# A nanobody at the strand and helix of a UPF0235 protein

The starting design is a nanobody whose CDR2 lies along a strand of its target, UPF0235 protein JJ873_06270 from Maricaulis sp. All structures and binding outcomes here are computer predictions, with designs compared by a model's score for the interface.

Target: MFETGSGQLDVRVRVTPKSAADSVEGLHVGADGKSALALRVRALPDKGKANKAVIALFADWARCAKRDIDVVRGATARIKTLRVSGSADQLTRIRQQLEALTHER

Starting nanobody: QVQLVESGGGLVQPGGSLRLSCAASGSISSLDSVGWYRQAPGEQRESVASMIFEFLIYYADSVKGRFTISRDNAKNTVALQMNSLKPEDTAVYYCHAIRYTGSGRVSYWGQGTQVTVSS

Here is the predicted structure of the unmutated complex.
Amino acid sequence: MFETGSGQLDVRVRVTPKSAADSVEGLHVGADGKSALALRVRALPDKGKANKAVIALFADWARCAKRDIDVVRGATARIKTLRVSGSADQLTRIRQQLEALTHER
Amino acid sequence: QVQLVESGGGLVQPGGSLRLSCAASGSISSLDSVGWYRQAPGEQRESVASMIFEFLIYYADSVKGRFTISRDNAKNTVALQMNSLKPEDTAVYYCHAIRYTGSGRVSYWGQGTQVTVSS
Repeated sequence: MFETGSGQLDVRVRVTPKSAADSVEGLHVGADGKSALALRVRALPDKGKANKAVIALFADWARCAKRDIDVVRGATARIKTLRVSGSADQLTRIRQQLEALTHER
Repeated sequence: QVQLVESGGGLVQPGGSLRLSCAASGSISSLDSVGWYRQAPGEQRESVASMIFEFLIYYADSVKGRFTISRDNAKNTVALQMNSLKPEDTAVYYCHAIRYTGSGRVSYWGQGTQVTVSS
């Protein structure tokens, strides 16, 4: 069941800065066995630039507003947590889009 | 095949805390989604909190900041820490899990545990 009301989604991401393109790379399983959404951004590892690029990339991929996305953990680290706020319909769609990545492996 | 058994429900005063636990008979690390739903009398069942592995966590607006979902793969459990409880949190709480199979999905539900928040 992927029913989601209004609320928040916390998405764990792994960011590779200074890449050739901005792209969503699917799920990455780290050495600790924990999963994260792998993102590549062209922006340099400067914390402000990388975080802005991560928010923009995710907003575009998830088709949601940048203002609805906050970096709530890991602002200066490659592993970050994005908090996405939204209506029940938006979060259900975004959750389903993220969940589909577990099937592409 | 996975069986889910909830525990930790009970009667608590407003402002109090409870910790719900869900024990799984199979490996919880093989489950794609785990979470908690609740249903109050006369209401539809609603999602409270859920997680897909470690990368995606959801909280409903009504519980964010107060409830915390966690999983312990070694102990094969999912927990819901409920703080600052309010009368509107009164419901039967259900553990829920999903495993994706090649062409579909299998959903697992616990039997439920009653949480009552009342003065």

Numbering is sequential along each chain, not by an antibody scheme. The binder's Phe55, Ile57 and Tyr59 form backbone hydrogen bonds with the target's Arg12, Asp10 and Gln8, respectively. Binder Ser33, Ile52, Phe53, Leu56 and Tyr100 meet a target helix bearing Arg95, Leu98, Glu99, Thr102 and His103. Each variant makes substitutions in the template, the best design so far, and is compared with it.

## The CDR2 strand

Y58E, in CDR2, is far inferior by the score. The binder's Tyr58 rests against target Thr4 and Leu9 and hydrogen-bonds to the Gly5 backbone. Glutamate keeps Leu9 and forms a salt bridge with target Arg95, but gives up Thr4 and Gly5, while binder Ser50 loses its bond to Arg95. The new charge pair apparently does not repay these losses.

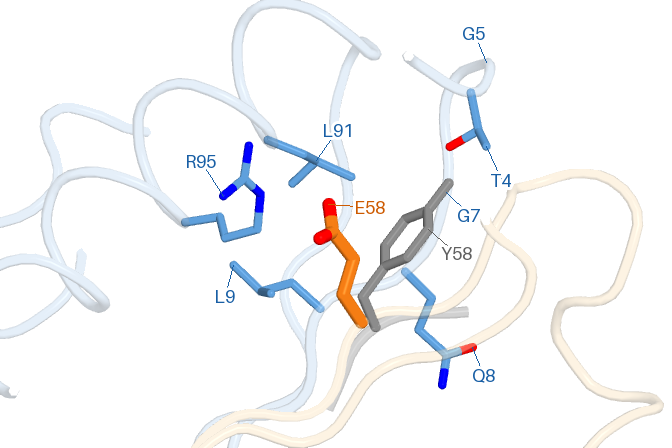
Y58E near target Thr4, Gly5, Leu9 and Arg95, with the old side chain gray, the new one orange and target residues blue. Here and below, any dashes link polar atoms that lie close in one sampled model; some don't hold up in repeat predictions, and the text doesn't count them.

Pairing Y58H with Y100V in CDR3 also gives a much inferior score. Histidine retains target Thr4 and Gly5 but loses Leu9. Valine, short and nonpolar, forfeits tyrosine's hydrogen bond to target Glu99 and its contact with His103. Either substitution could be responsible.

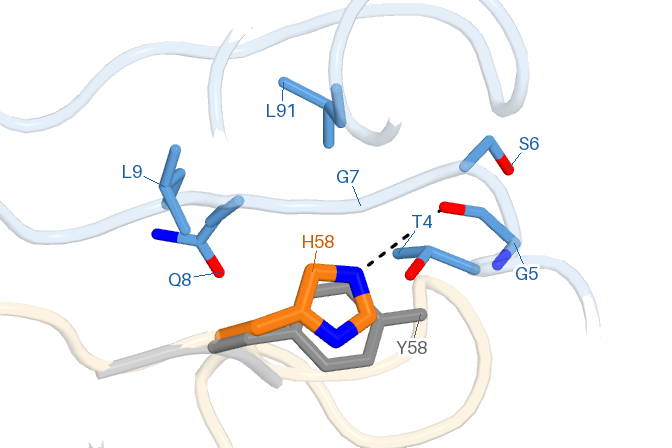
Y58H beside target Thr4, Gly5 and Leu9.

I57T leaves the score essentially level, and the template is kept. Threonine makes the same backbone bond to target Asp10 as isoleucine. Both are β-branched residues suited to strands, which may explain the tolerance.

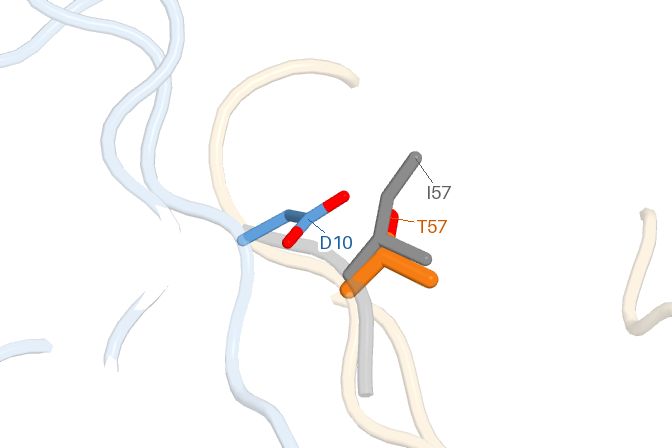
I57T opposite target Asp10.

With F55T, the score is far inferior, and the model finds no reliable binding arrangement. The binder's Phe55 sits among target Leu27, Ser35, Ala36, Leu98 and Thr102. Threonine is probably too small and polar for this largely hydrophobic pocket.

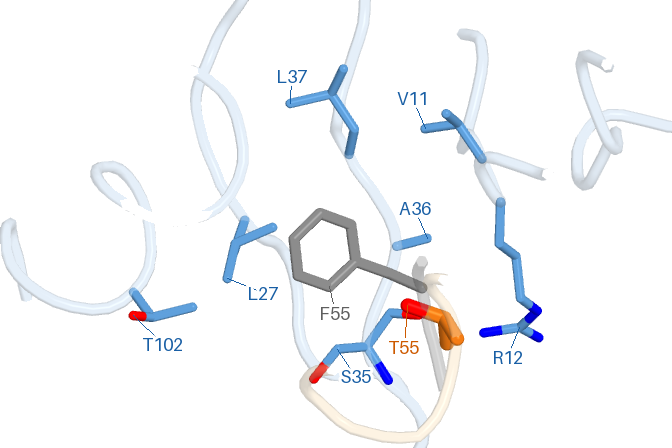
F55T, laid onto the template's pose, with target Leu27, Ala36, Leu37 and Thr102.

F55H together with I57F is likewise far inferior, and its placement is uncertain. Histidine offers the pocket a polar ring, while phenylalanine adds bulk opposite target Asp10. A need for nonpolar character at binder position 55 would fit, although this variant does not isolate it.

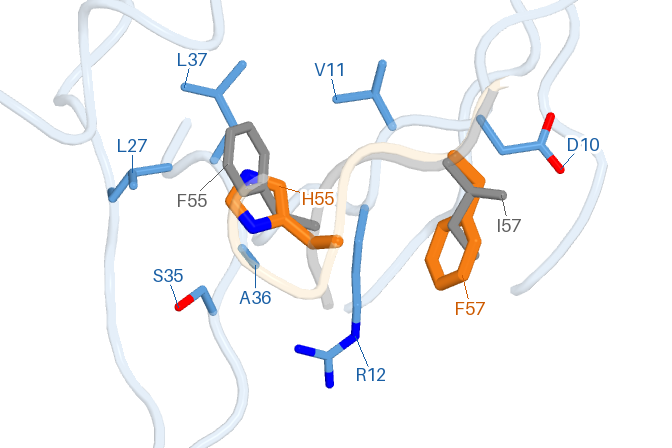
F55H and I57F, overlaid on the template's pose, near target Asp10, Arg12 and Leu27.

The CDR2 combination I52P, F53S and L56E scores as greatly inferior, without a dependable modelled complex. It removes three hydrophobic side chains from the target helix. Proline may also distort the loop, and glutamate brings charge to where binder Leu56 meets target Leu9, Arg95 and Leu98.

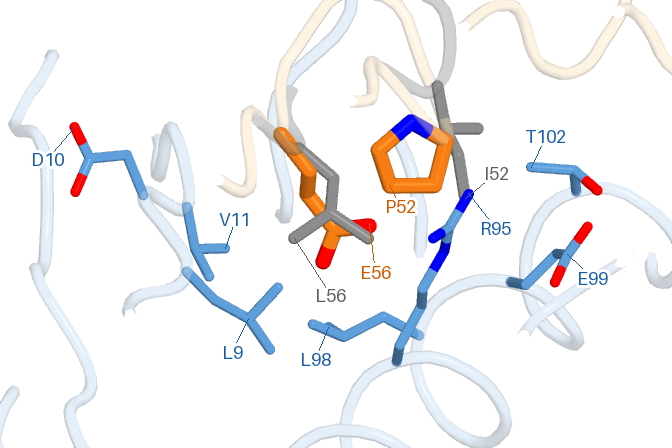
L56E and I52P, superposed on the template's pose, by target Leu9, Arg95, Leu98 and Glu99.

L56I with Y58V is far inferior too, and again the model cannot settle on a placement. Both new residues are hydrophobic, so shape may matter: isoleucine branches closer to the backbone than leucine, and valine lacks tyrosine's reach.

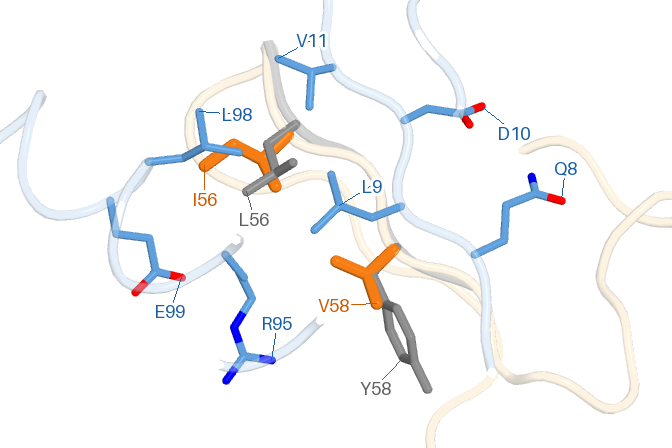
L56I and Y58V near target Leu9, Arg95 and Leu98.

## CDR1 and the neighboring CDR2 contacts

S33W, in CDR1, is far superior by the score and becomes the template. Serine hydrogen-bonds to target Arg95, whereas tryptophan lies against both Arg95 and Thr4. Nearby, binder Ile52 shifts from target Glu99 to Arg95, and binder Leu56 gains target Val11. The broad indole ring probably covers surface that serine leaves open, outweighing the lost bond.

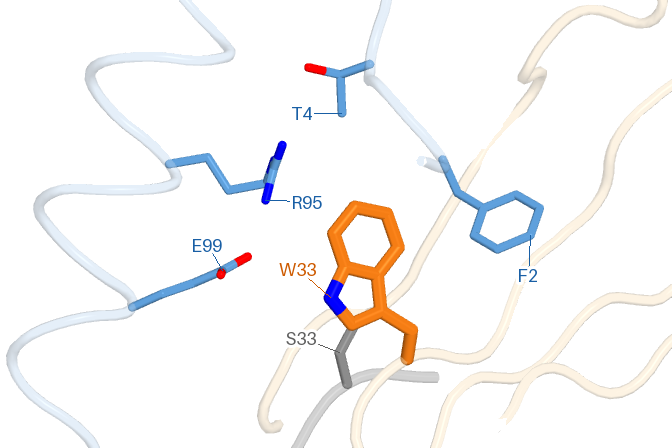
S33W with target Phe2, Thr4, Arg95 and Glu99.

Combining F53L and Y59F in CDR2 with S107G in CDR3 yields a far inferior score. Leucine only grazes the helix where binder Phe53 covers target Glu99 and Thr102. Phe59 keeps the backbone bond to target Gln8 but loses the packing against it. Binder position 107 has no lasting contact either way, so the losses at 53 and 59 are the more visible suspects.

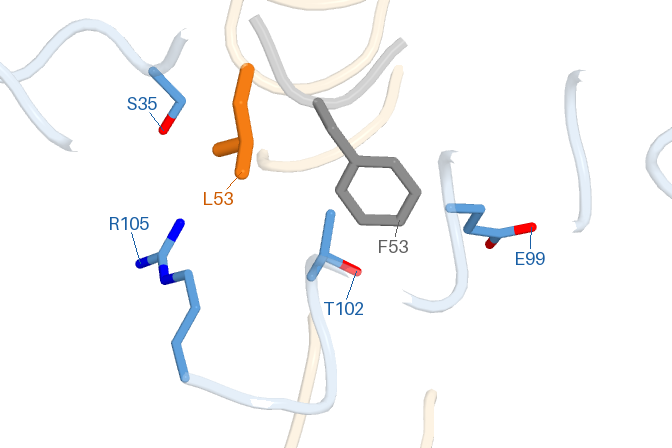
F53L beside target Ser35, Glu99, Thr102 and Arg105.

Y58E, now alongside Trp33, is again far inferior. Glutamate bridges to target Arg95 and hydrogen-bonds to Ser6, but surrenders tyrosine's contacts with Thr4, Gly5 and Leu91. In this setting too, the ring seems worth more than the salt bridge.

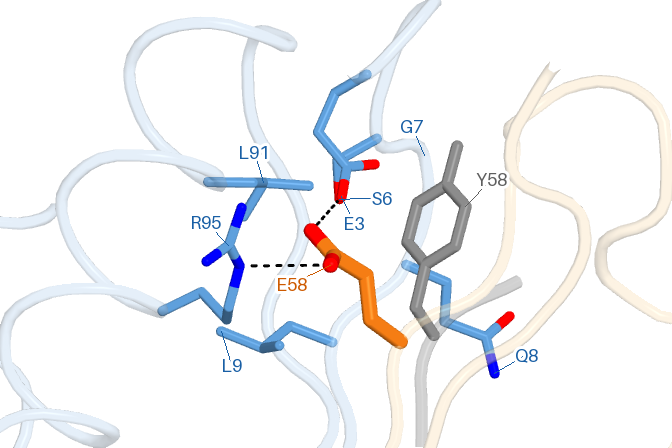
Y58E among target Ser6, Leu9, Leu91 and Arg95.

The score for Y59E is much inferior, and no trustworthy complex emerges. The binder's Tyr59 both pairs with and rests against target Gln8. Glutamate removes the ring, favors strands less, and may be repelled by nearby target Asp10.

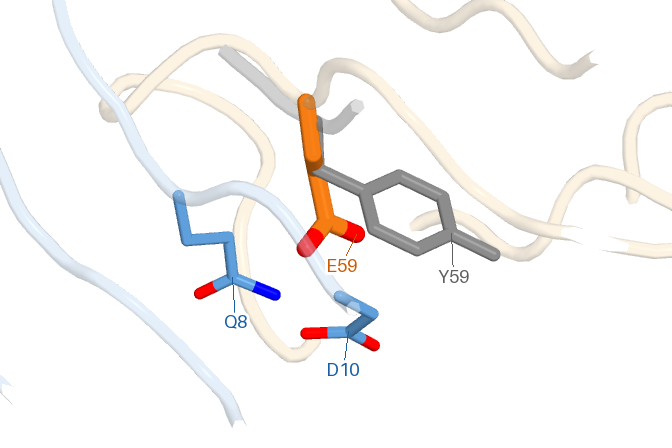
Y59E, placed on the template's pose, with target Gln8 and Asp10.

I57T and Y58F, joined by I98V in CDR3, make a far inferior variant. Thr57 preserves the backbone bond to target Asp10, and neither residue at binder position 98 engages the target consistently. Phenylalanine lacks the hydroxyl, and tyrosine's bonds to the target's Gly5 and Ser6 backbone disappear. That loss may contribute, but it is not tested alone.

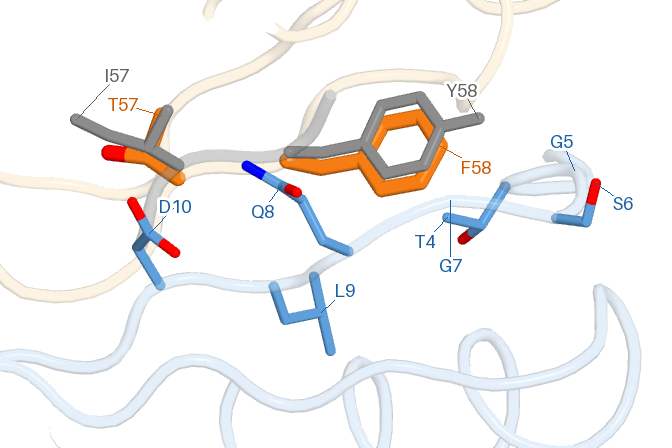
Y58F and I57T along target Gly5, Ser6, Leu9 and Asp10.

W33T with Y58F is also inferior by a wide margin. Threonine merely brushes target Glu99, abandoning tryptophan's hold on Thr4 and Arg95, and Phe58 contacts only target Leu9. The result is consistent with a benefit from a large ring at binder position 33.

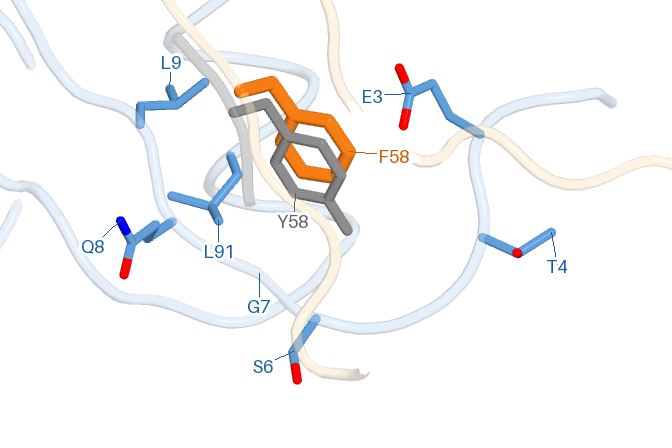
Y58F near target Thr4, Ser6, Leu9 and Leu91.

## The helix, the pocket and the target's N-terminus

I52L with Y100R is superior by the score, and both enter the template. Leucine meets target Glu99, whereas isoleucine meets Arg95. Arginine gives up tyrosine's bond to Glu99 and only skims target Thr102 and His103. Meanwhile, binder Trp33 gains Glu99, and framework Tyr37 and Ser47 gain target Glu3. The direct contacts do not readily explain the improvement.

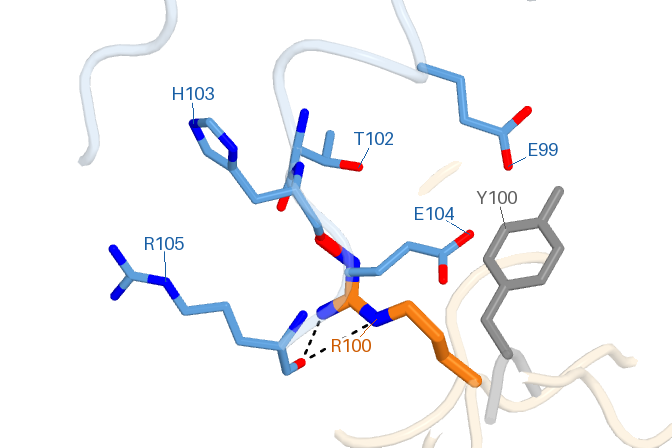
Y100R near target Glu99, Thr102 and His103.

G35A in CDR1, together with I57V, proves inferior. Alanine's methyl group reaches target Phe2, which glycine hardly touches, but binder Tyr37 loses Phe2. Valine retains the backbone bond to target Asp10. One contact may simply displace another, though the cause remains unclear.

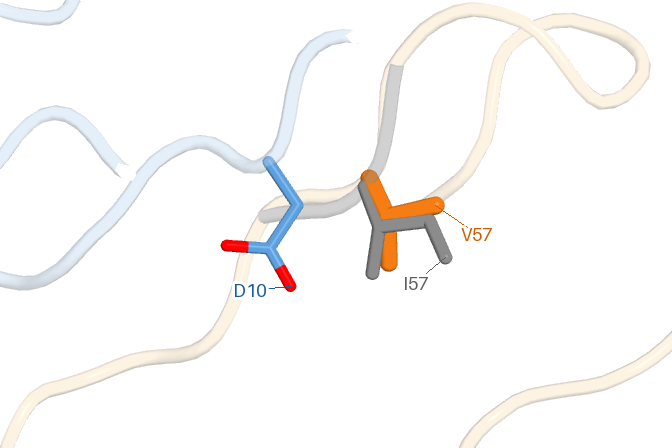
I57V across from target Asp10.

F55L, I57M and Y58E together earn a superior score and form the new template. Leu55 keeps the backbone bond to target Arg12 and the contacts with Leu27, Ala36, Leu37 and Leu98, while releasing Ser35 and Thr102. Met57 adds packing against target Asp10. Glu58 trades target Thr4 and Gly5 for Phe2, Leu9 and a salt bridge with Arg95, and hydrogen-bonds to Ser6. Binder Trp33, Tyr37 and Ser47 now engage target Met1.

Since Y58E alone is inferior in two earlier templates, its effect probably depends on its neighbors, and no single substitution can take the credit.

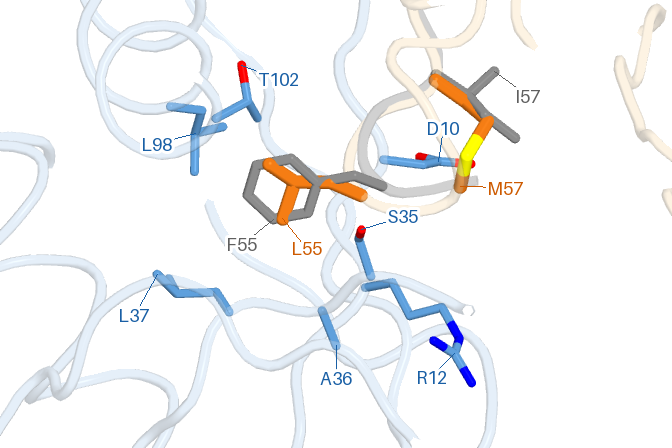
F55L and I57M with target Asp10, Arg12, Leu37 and Leu98.

The reversions L55F and E58Y, accompanied by R105Q in CDR3, are inferior by the score. Phenylalanine regains target Ser35 and Thr102, and tyrosine regains Thr4 and Gly5. However, two salt bridges vanish: binder Glu58 with target Arg95, and binder Arg105 with target Glu99. The hydrogen bonds to target Met1 also go, and these losses plausibly outweigh the recovered packing.

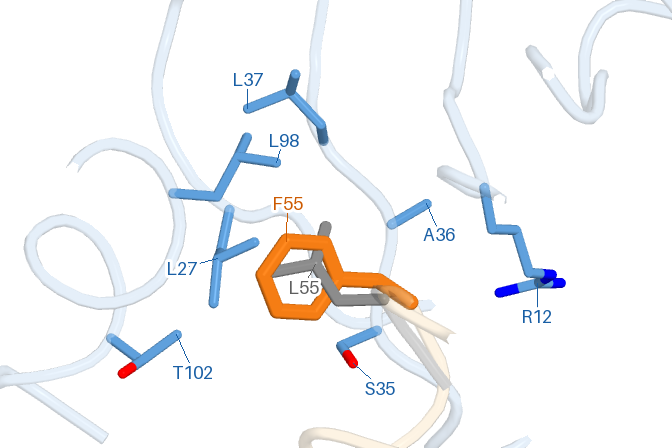
L55F among target Leu27, Ser35, Ala36, Leu98 and Thr102.

W33Y and E58I, with H96I in CDR3, give an inferior score. Tyr33 keeps target Met1 and Glu99 but loses Arg95. Ile58 still touches target Leu9 and Arg95, yet cannot form the salt bridge or the bond to Ser6. At binder position 96, a faint contact with Met1 fades. A looser hold on Arg95 is a reasonable explanation.

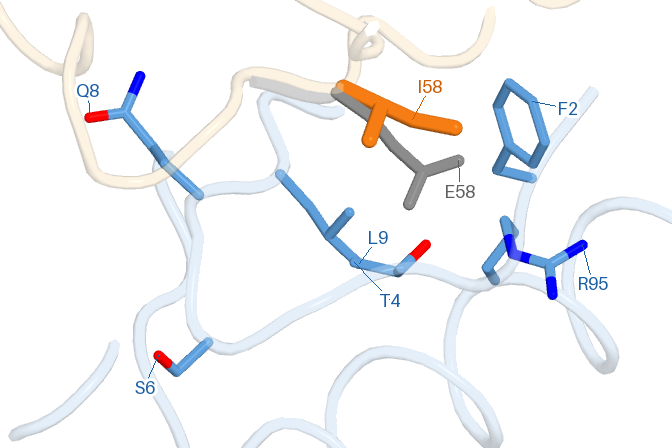
E58I near target Ser6, Leu9 and Arg95.

## The assembled interface

The best design carries S33W, I52L, F55L, I57M, Y58E and Y100R. By the score it is far superior to the starting design, and its interface is predicted with confidence.

Final nanobody: QVQLVESGGGLVQPGGSLRLSCAASGSISSLDWVGWYRQAPGEQRESVASMLFELLMEYADSVKGRFTISRDNAKNTVALQMNSLKPEDTAVYYCHAIRRTGSGRVSYWGQGTQVTVSS

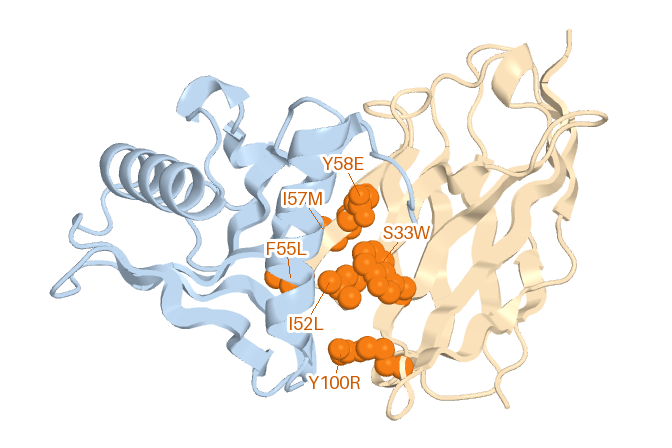
The final complex, with the target pale blue, the binder pale orange and side chains that differ from the start as orange spheres.

The predictions favor a CDR2 strand whose positions 55, 57 and 59 pair with the target's Arg12, Asp10 and Gln8 backbone. Binder position 55 suits leucine or phenylalanine, filling the pocket around target Leu27 and Leu98. Position 57 accepts isoleucine, threonine or methionine, while the preferred designs keep Phe53, Leu56 and Tyr59.

At the target helix, the clearest predicted gain comes from binder Trp33 covering Arg95. Binder Leu52 and Arg100 help as a pair, and binder Arg105 complements target Glu99. Position 58 is conditional: tyrosine is favored in the earlier templates, and glutamate appears in a superior variant only when introduced with Leu55 and Met57.

The predictions argue against a small polar residue at binder position 55, glutamate at 59, stripping hydrophobic side chains from CDR2, and assuming that a new salt bridge will repay lost packing.